# Side-chain changes in a minibinder against a thioredoxin family protein

A cysteine, the first of two separated by a single glycine, marks the site examined on the target, a bacterial thioredoxin family protein.

Target sequence: MAGRTLRWAGLGLALWVLAGAAGPAAAAPKLSQVVYITLSKACGCLMEKCQAGDQVVEKVFTGERQGLLKRIDYSTNKEAAREYIKKYRLTIPPSLLFLDDQGNLLWRADGDVDYDAVLAKLKELGV

Starting 82-residue binder: NKKKKKKEIIEFLKRNYKKLKKKLEEGGGNKEKKEQAKEAIEWMLTAIEDDEDLIDEVLSKFNDKEFAEFFSFLFHIIREAA

This is the structural model for those sequences.
Amino acid sequence: MAGRTLRWAGLGLALWVLAGAAGPAAAAPKLSQVVYITLSKACGCLMEKCQAGDQVVEKVFTGERQGLLKRIDYSTNKEAAREYIKKYRLTIPPSLLFLDDQGNLLWRADGDVDYDAVLAKLKELGV
Amino acid sequence: NKKKKKKEIIEFLKRNYKKLKKKLEEGGGNKEKKEQAKEAIEWMLTAIEDDEDLIDEVLSKFNDKEFAEFFSFLFHIIREAA
Repeated sequence: MAGRTLRWAGLGLALWVLAGAAGPAAAAPKLSQVVYITLSKACGCLMEKCQAGDQVVEKVFTGERQGLLKRIDYSTNKEAAREYIKKYRLTIPPSLLFLDDQGNLLWRADGDVDYDAVLAKLKELGV
Repeated sequence: NKKKKKKEIIEFLKRNYKKLKKKLEEGGGNKEKKEQAKEAIEWMLTAIEDDEDLIDEVLSKFNDKEFAEFFSFLFHIIREAA
């Protein structure tokens, strides 16, 4: 195949140039903050949801991820929690919010904070 | 029948949510159980404070067990506050 060498060089050069020209600003929004709002004085089935969400968040946001997490307990800091509840219309506790540096919502989980779903979303966002 | 009953309860909550919020702030009744229910209800009422149509969305997220438990706590609080 007489043209193999020319195809190889062209493909290799094009991939190299395209990879170097692709800027991070055009890729995907960057996860800047994770806000988790829970209730320590929840009742019945909401207690179960909040306890389950607490366990997921404690397991997932460790090590390098720890600095992303802002945890708010409505029962001990109602004013801070209410600002998020109103702004993002958080209808059922607990709530986990993935935000960019402008406060835009990249992803959320309400009521049922699922371990596998949280991990999958973090992987999608390169975290 | 469940859907019609649920709609009647939603309309009841829309008519009474400001009154319910005021009664919860005053306190009373079975202190520990009421205190546990109070904060969850305050959260939900905060989410719907200026938008009564949001009540339908909040209640739509409850399964039948959660709905019965939530409604039972609401009636308990209203009855003891009256």

All structures and binding effects here are computed, and only experiments could confirm them. Each variant changes the binder and is compared with the parent, the best design so far. The first parent has no reliably predicted position on the target.

## W43V/E49D

After W43V/E49D, the binder is predicted to bind more loosely. The changes shrink a large aromatic side chain in helix 2 and shorten a loop acid. Neither design docks reliably, so no contact explains the decline.

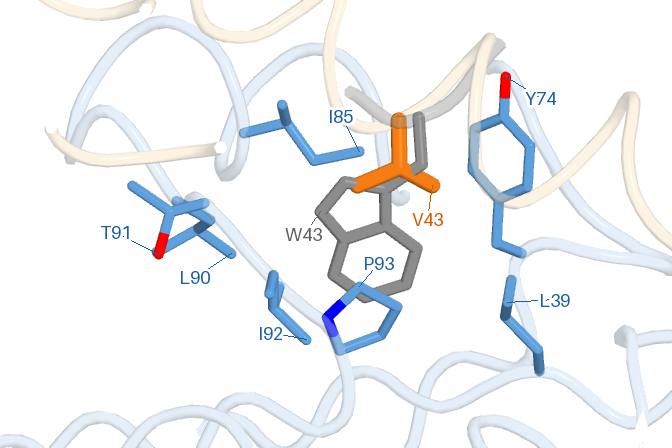
W43V near target Y74, I85 and L90, with the old side chain gray, the new one orange and target residues blue. Only one of the repeated predictions is pictured each time, with dashes for its possible hydrogen bonds; only those that persist from model to model count as bonds in the text.

## F62Q/E66D

The F62Q/E66D changes barely alter predicted affinity. A helix 3 ring becomes a polar amide and a loop acid shortens, but placement remains uncertain.

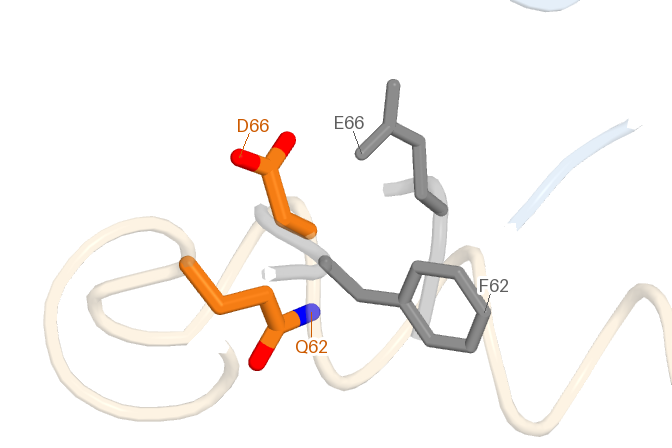
F62Q/E66D, with the old binder laid onto the new pose and no target residue near enough to draw.

## Q36E/E39N

According to the model, Q36E/E39N leaves binding about the same. Moving a negative charge one turn along helix 2 yields no dependable interface.

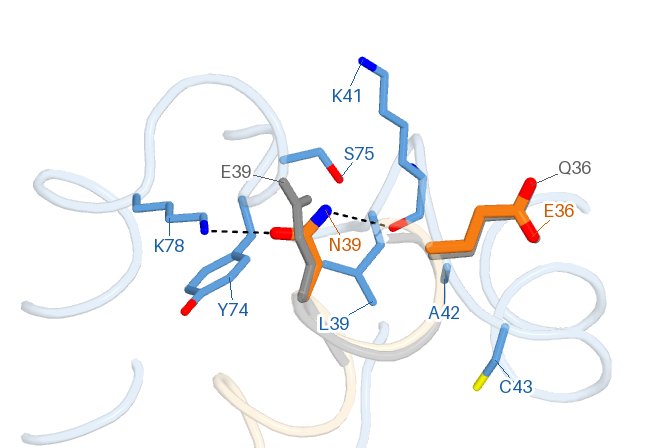
Q36E/E39N near target K41, A42, Y74 and K78.

## E39N/E66G

Predicted engagement by the E39N/E66G variant is essentially unchanged. With two acids removed, the binder still has no settled position.

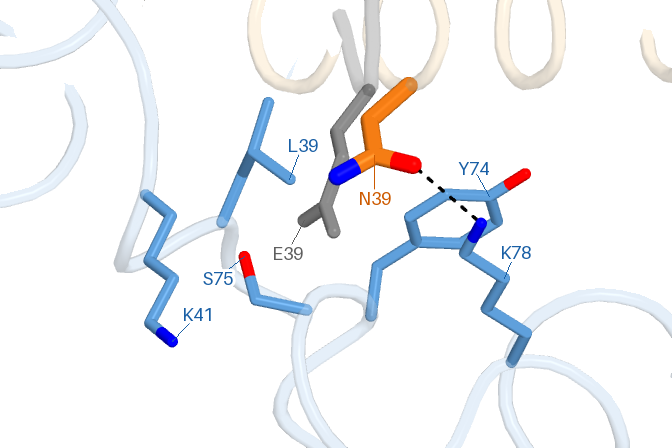
E39N near target K41, Y74, S75 and K78.

## E42N/V58T

E42N/V58T leaves computed binding level with the parent. Helix 2 loses a charge and helix 3 gains a hydroxyl, with docking still unresolved.

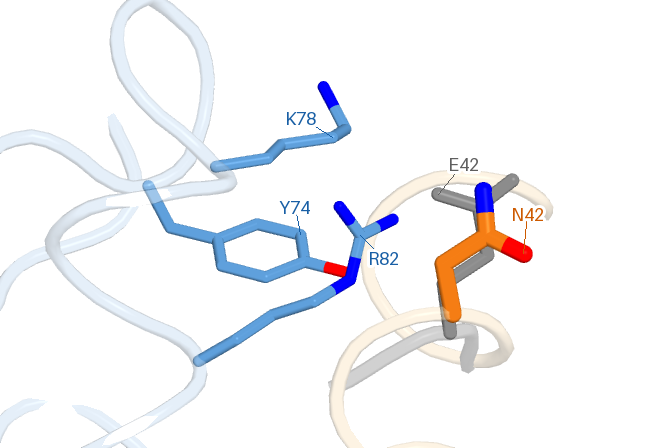
E42N near target Y74, K78 and R82.

## Q36E/W43V/V58H

After Q36E/W43V/V58H, the binder is expected to bind more weakly. No reliable contacts are available, but both variants containing W43V decline, which suggests that the tryptophan matters.

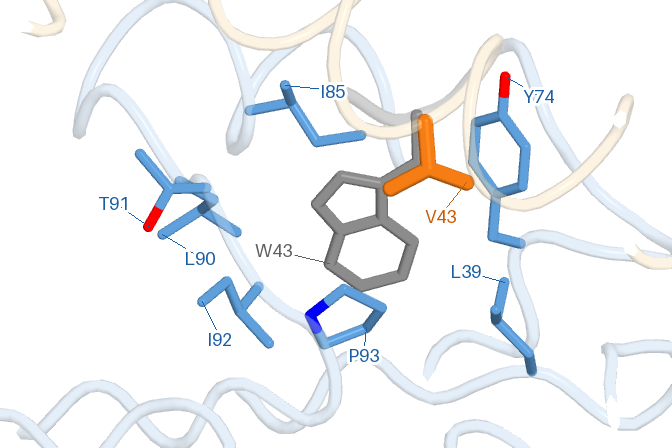
W43V near target Y74, I85, L90 and P93.

## K6R/M44I/T46E/A47D

The K6R/M44I/T46E/A47D changes decrease predicted affinity. They include two new acids in helix 2, but without a credible complex the cause is unknown.

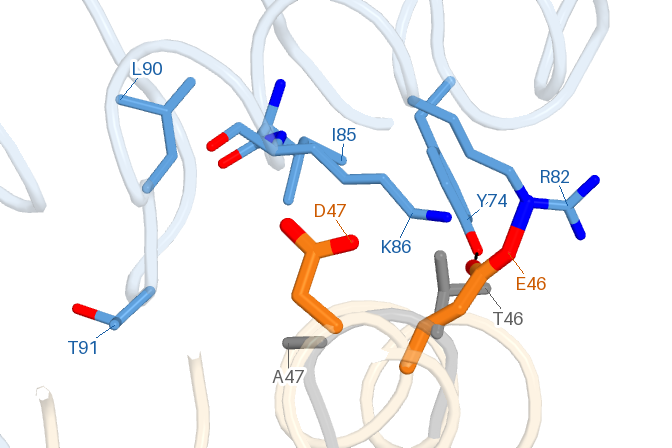
T46E/A47D near target R82, I85, K86 and L90.

## D50E/K65I

According to the model, D50E/K65I increases binding, and a well-defined complex appears. Binder loop residue E50 lies against target K86 and R89, whose positive charges suit an acid. I65 in helix 3 makes no steady contact, although removing a lysine may ease the approach to this basic site. Their contributions cannot be separated, and both carry forward.

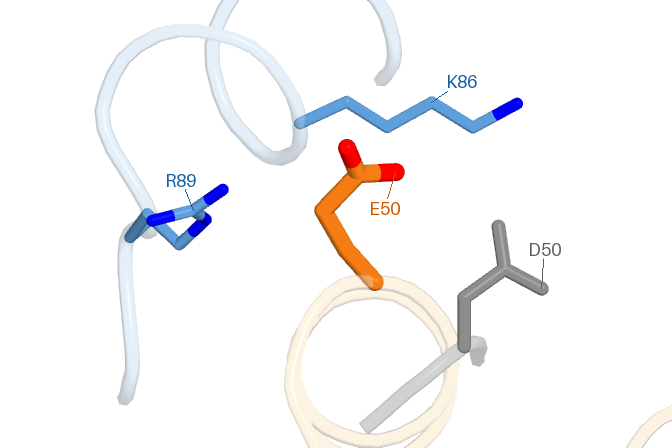
D50E near target K86 and R89.

## K19L/E39N/T46D/D51H

Predicted engagement by the K19L/E39N/T46D/D51H variant intensifies. In helix 2, T46 rests against target I85 and K86, whereas D46 forms a salt bridge with target R82 and a hydrogen bond to Y74 while still touching I85. N39 trades the glutamate's salt bridge with target K78 and bond to S75 for hydrogen bonds to K78 and the K41 backbone.

In the binder's loop, H51 replaces a salt bridge to target R89 with hydrogen bonds to R89 and the K86 backbone. Position 19 has no steady contact before or after. The reworked polar network plausibly explains the gain, and all four changes enter the parent.

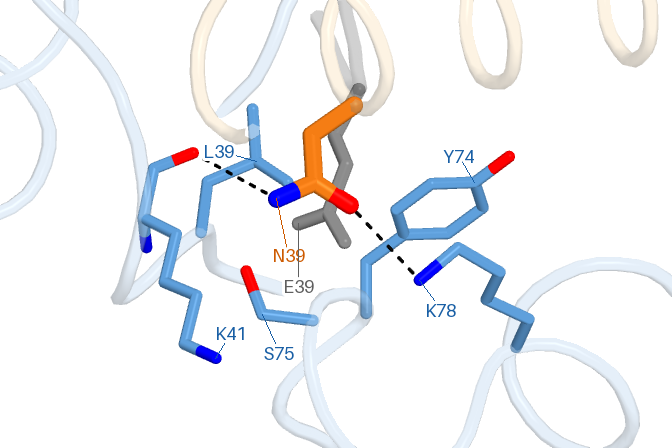
E39N near target L39, K41, S75 and K78.

## A47L/E66G

A47L/E66G sends computed binding sharply down, and reliable docking is lost. Binder A47 only grazes target I85, L90 and T91, as E66 does target C45. E66G was tolerated earlier, though in an undocked design, so crowding by the larger leucine is the likelier cause.

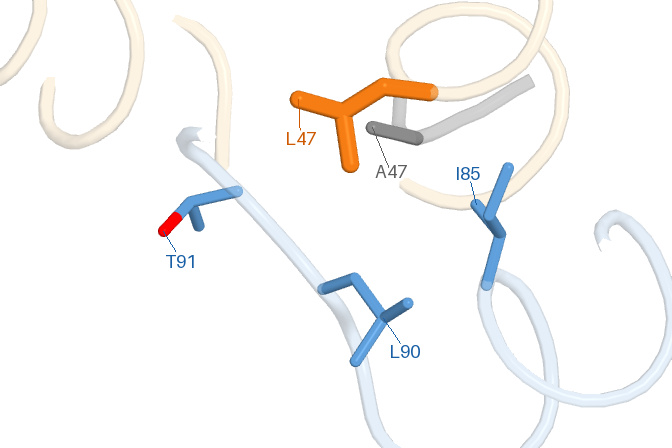
A47L near target I85, L90 and T91.

## Q36I/H51N

After Q36I/H51N, the binder is predicted to bind much as before. I36 stays against target A42 and C43 but cannot make the glutamine's hydrogen bond to the A42 backbone. N51 still bonds to target R89, while its backbone partner shifts from K86 to I85. Both positions appear somewhat tolerant, and the parent stays.

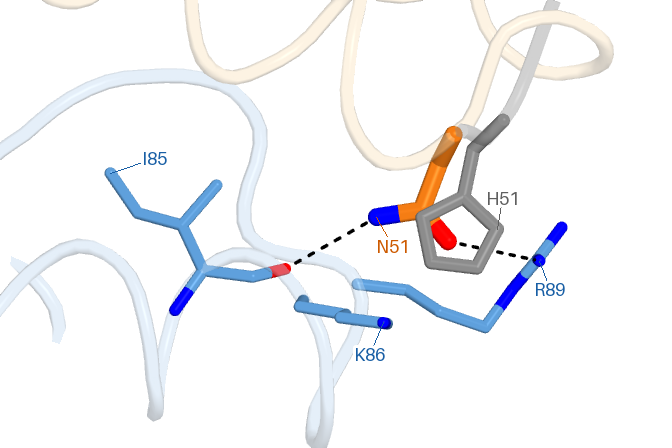
H51N near target I85, K86 and R89.

## E35R/E42N/A68E

The E35R/E42N/A68E changes greatly decrease predicted affinity, leaving no dependable complex. In the parent, E42 lies against target Y74 and forms a salt bridge with K78, which neutral asparagine cannot do. E35 skims target K41, where an arginine could be repelled, and A68 has no steady contact. Lost charge complementarity is a plausible cause; the earlier, harmless E42N came before a defined interface existed.

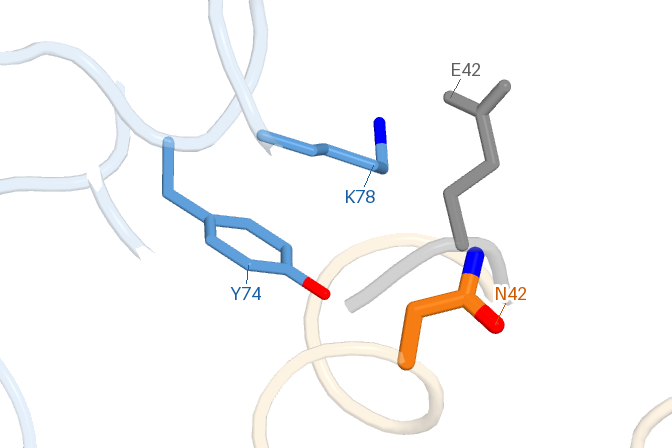
E42N near target Y74 and K78.

## D46Q/E50Q

According to the model, D46Q/E50Q greatly decreases binding, and placement becomes uncertain. The amides remove the charges behind two salt bridges, binder D46 with target R82 and binder E50 with target K86. D46 also bonds to target Y74 and may be the costlier loss, but this variant cannot distinguish them.

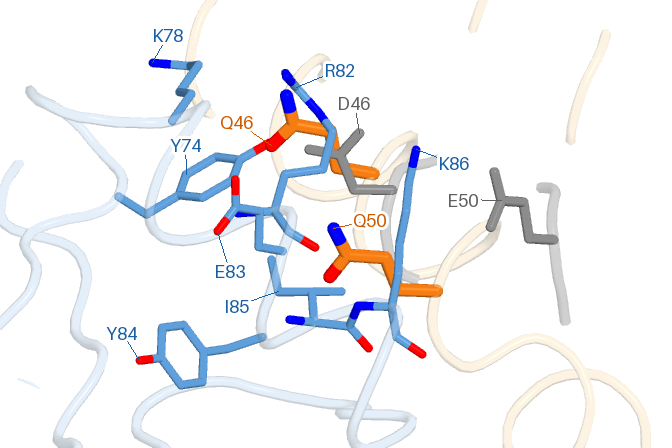
D46Q/E50Q laid onto the earlier design's pose, near target Y74, R82 and K86.

## K61R/E66G/E69P

Predicted engagement by the K61R/E66G/E69P variant strengthens. In helix 3, R61 keeps the lysine's contact with target I92 but hydrogen-bonds to the backbone of target D110 instead of to T91, perhaps helped by its longer reach. G66 gives up a marginal contact with target C45, and position 69 has no steady contact either way. All three carry forward, and the tolerance of G66 adds to the earlier suspicion of A47L.

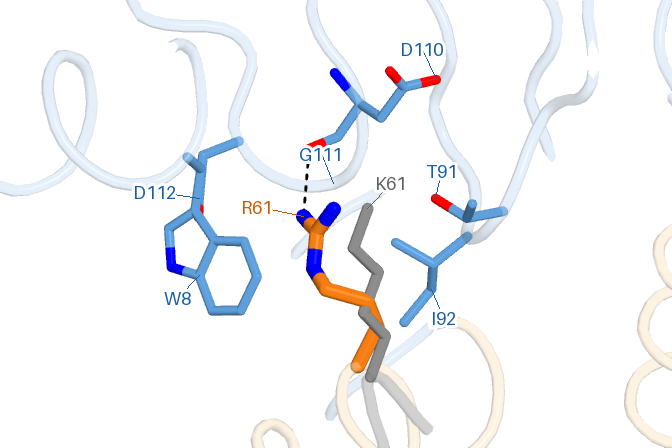
K61R near target T91, I92 and D110.

## V58A/F62L

V58A/F62L brings computed binding far below the parent, with no trustworthy docking. In helix 3, V58 sits against target T91 and F62 against target I92. Smaller side chains probably leave this loop poorly covered. Earlier neutral results at these positions came from a parent without a defined interface.

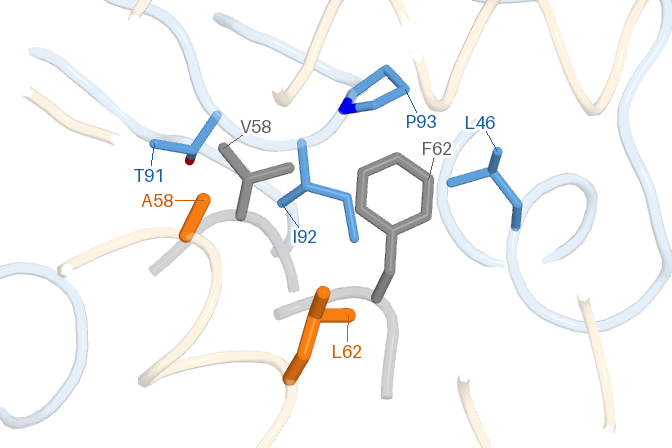
V58A/F62L laid onto the earlier design's pose, near target L46, T91, I92 and P93.

## E50G/F70M

After E50G/F70M, the binder is predicted to bind more tightly. G50 loses the salt bridge with target K86, and M70 in helix 4 loses the phenylalanine's contact with target C43. However, binder D46 and E49 gain backbone-mediated hydrogen bonds with K86, possibly because glycine lets the loop settle differently. The acid at 50 thus appears dispensable, pointing to D46Q as the main cause of the earlier collapse. Both changes are kept.

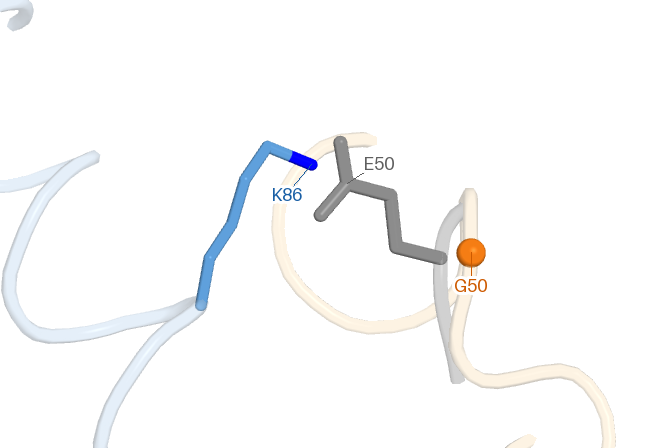
E50G near target K86.

## Q36E/A47L

The Q36E/A47L changes decrease predicted affinity. E36 still touches target A42 and C43 but loses the hydrogen bond to the A42 backbone. L47 presses against target I85, R89, L90 and T91, where alanine only brushes I85 and L90. Meanwhile, binder W43 loses contact with T91, its backbone partner becoming L90, and binder D46 loses contact with I85. The leucine seems to make its contacts at its neighbors' expense, although Q36E may contribute.

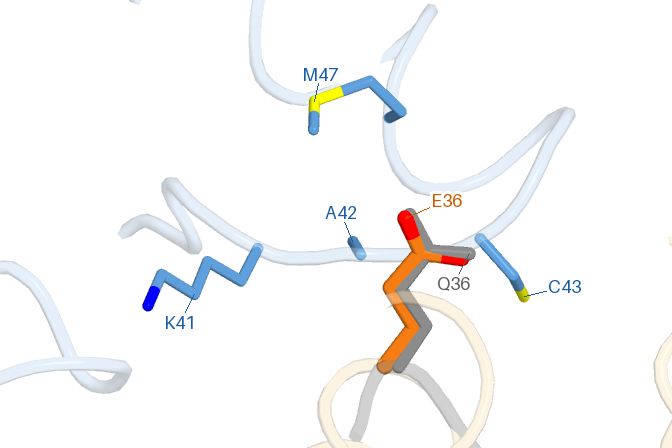
Q36E near target K41, A42, C43 and M47.

## What the target wants from a binder

The best design is the E50G/F70M variant, which has a confidently modelled interface and is predicted to bind far better than the start.

Final sequence: NKKKKKKEIIEFLKRNYKLLKKKLEEGGGNKEKKEQAKNAIEWMLDAIEGHEDLIDEVLSRFNDIGFAPMFSFLFHIIREAA

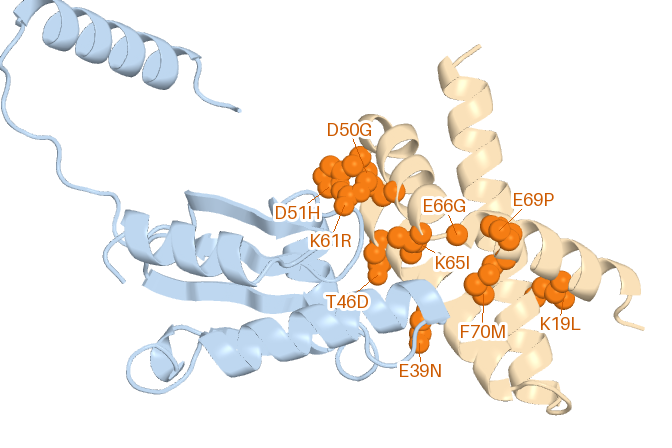
The final complex, with the target pale blue, the binder pale orange and side chains that differ from the start as orange spheres.

The predictions favor a large aromatic anchor at binder position 43, where tryptophan contacts target I37, Y74, I85 and the L90–P93 loop. Helix 3 covers the same loop, with V58 on target T91 and with R61, F62 and I65 on target I92.

Around this core, the models favor acids at binder positions 42 and 46, both of which end up paired with target R82, while binder D53 pairs with target R89. Neutral hydrogen-bonding side chains suit binder positions 39 and 51. Position 36 accepts glutamine or isoleucine, and glycine suits position 50.

The predictions disfavor shrinking the binder's hydrophobic residues at 43, 58 and 62, neutralizing its acids at 42 and 46 in the docked complex, and enlarging A47. Because every variant combines several changes, these single-position preferences remain inferences.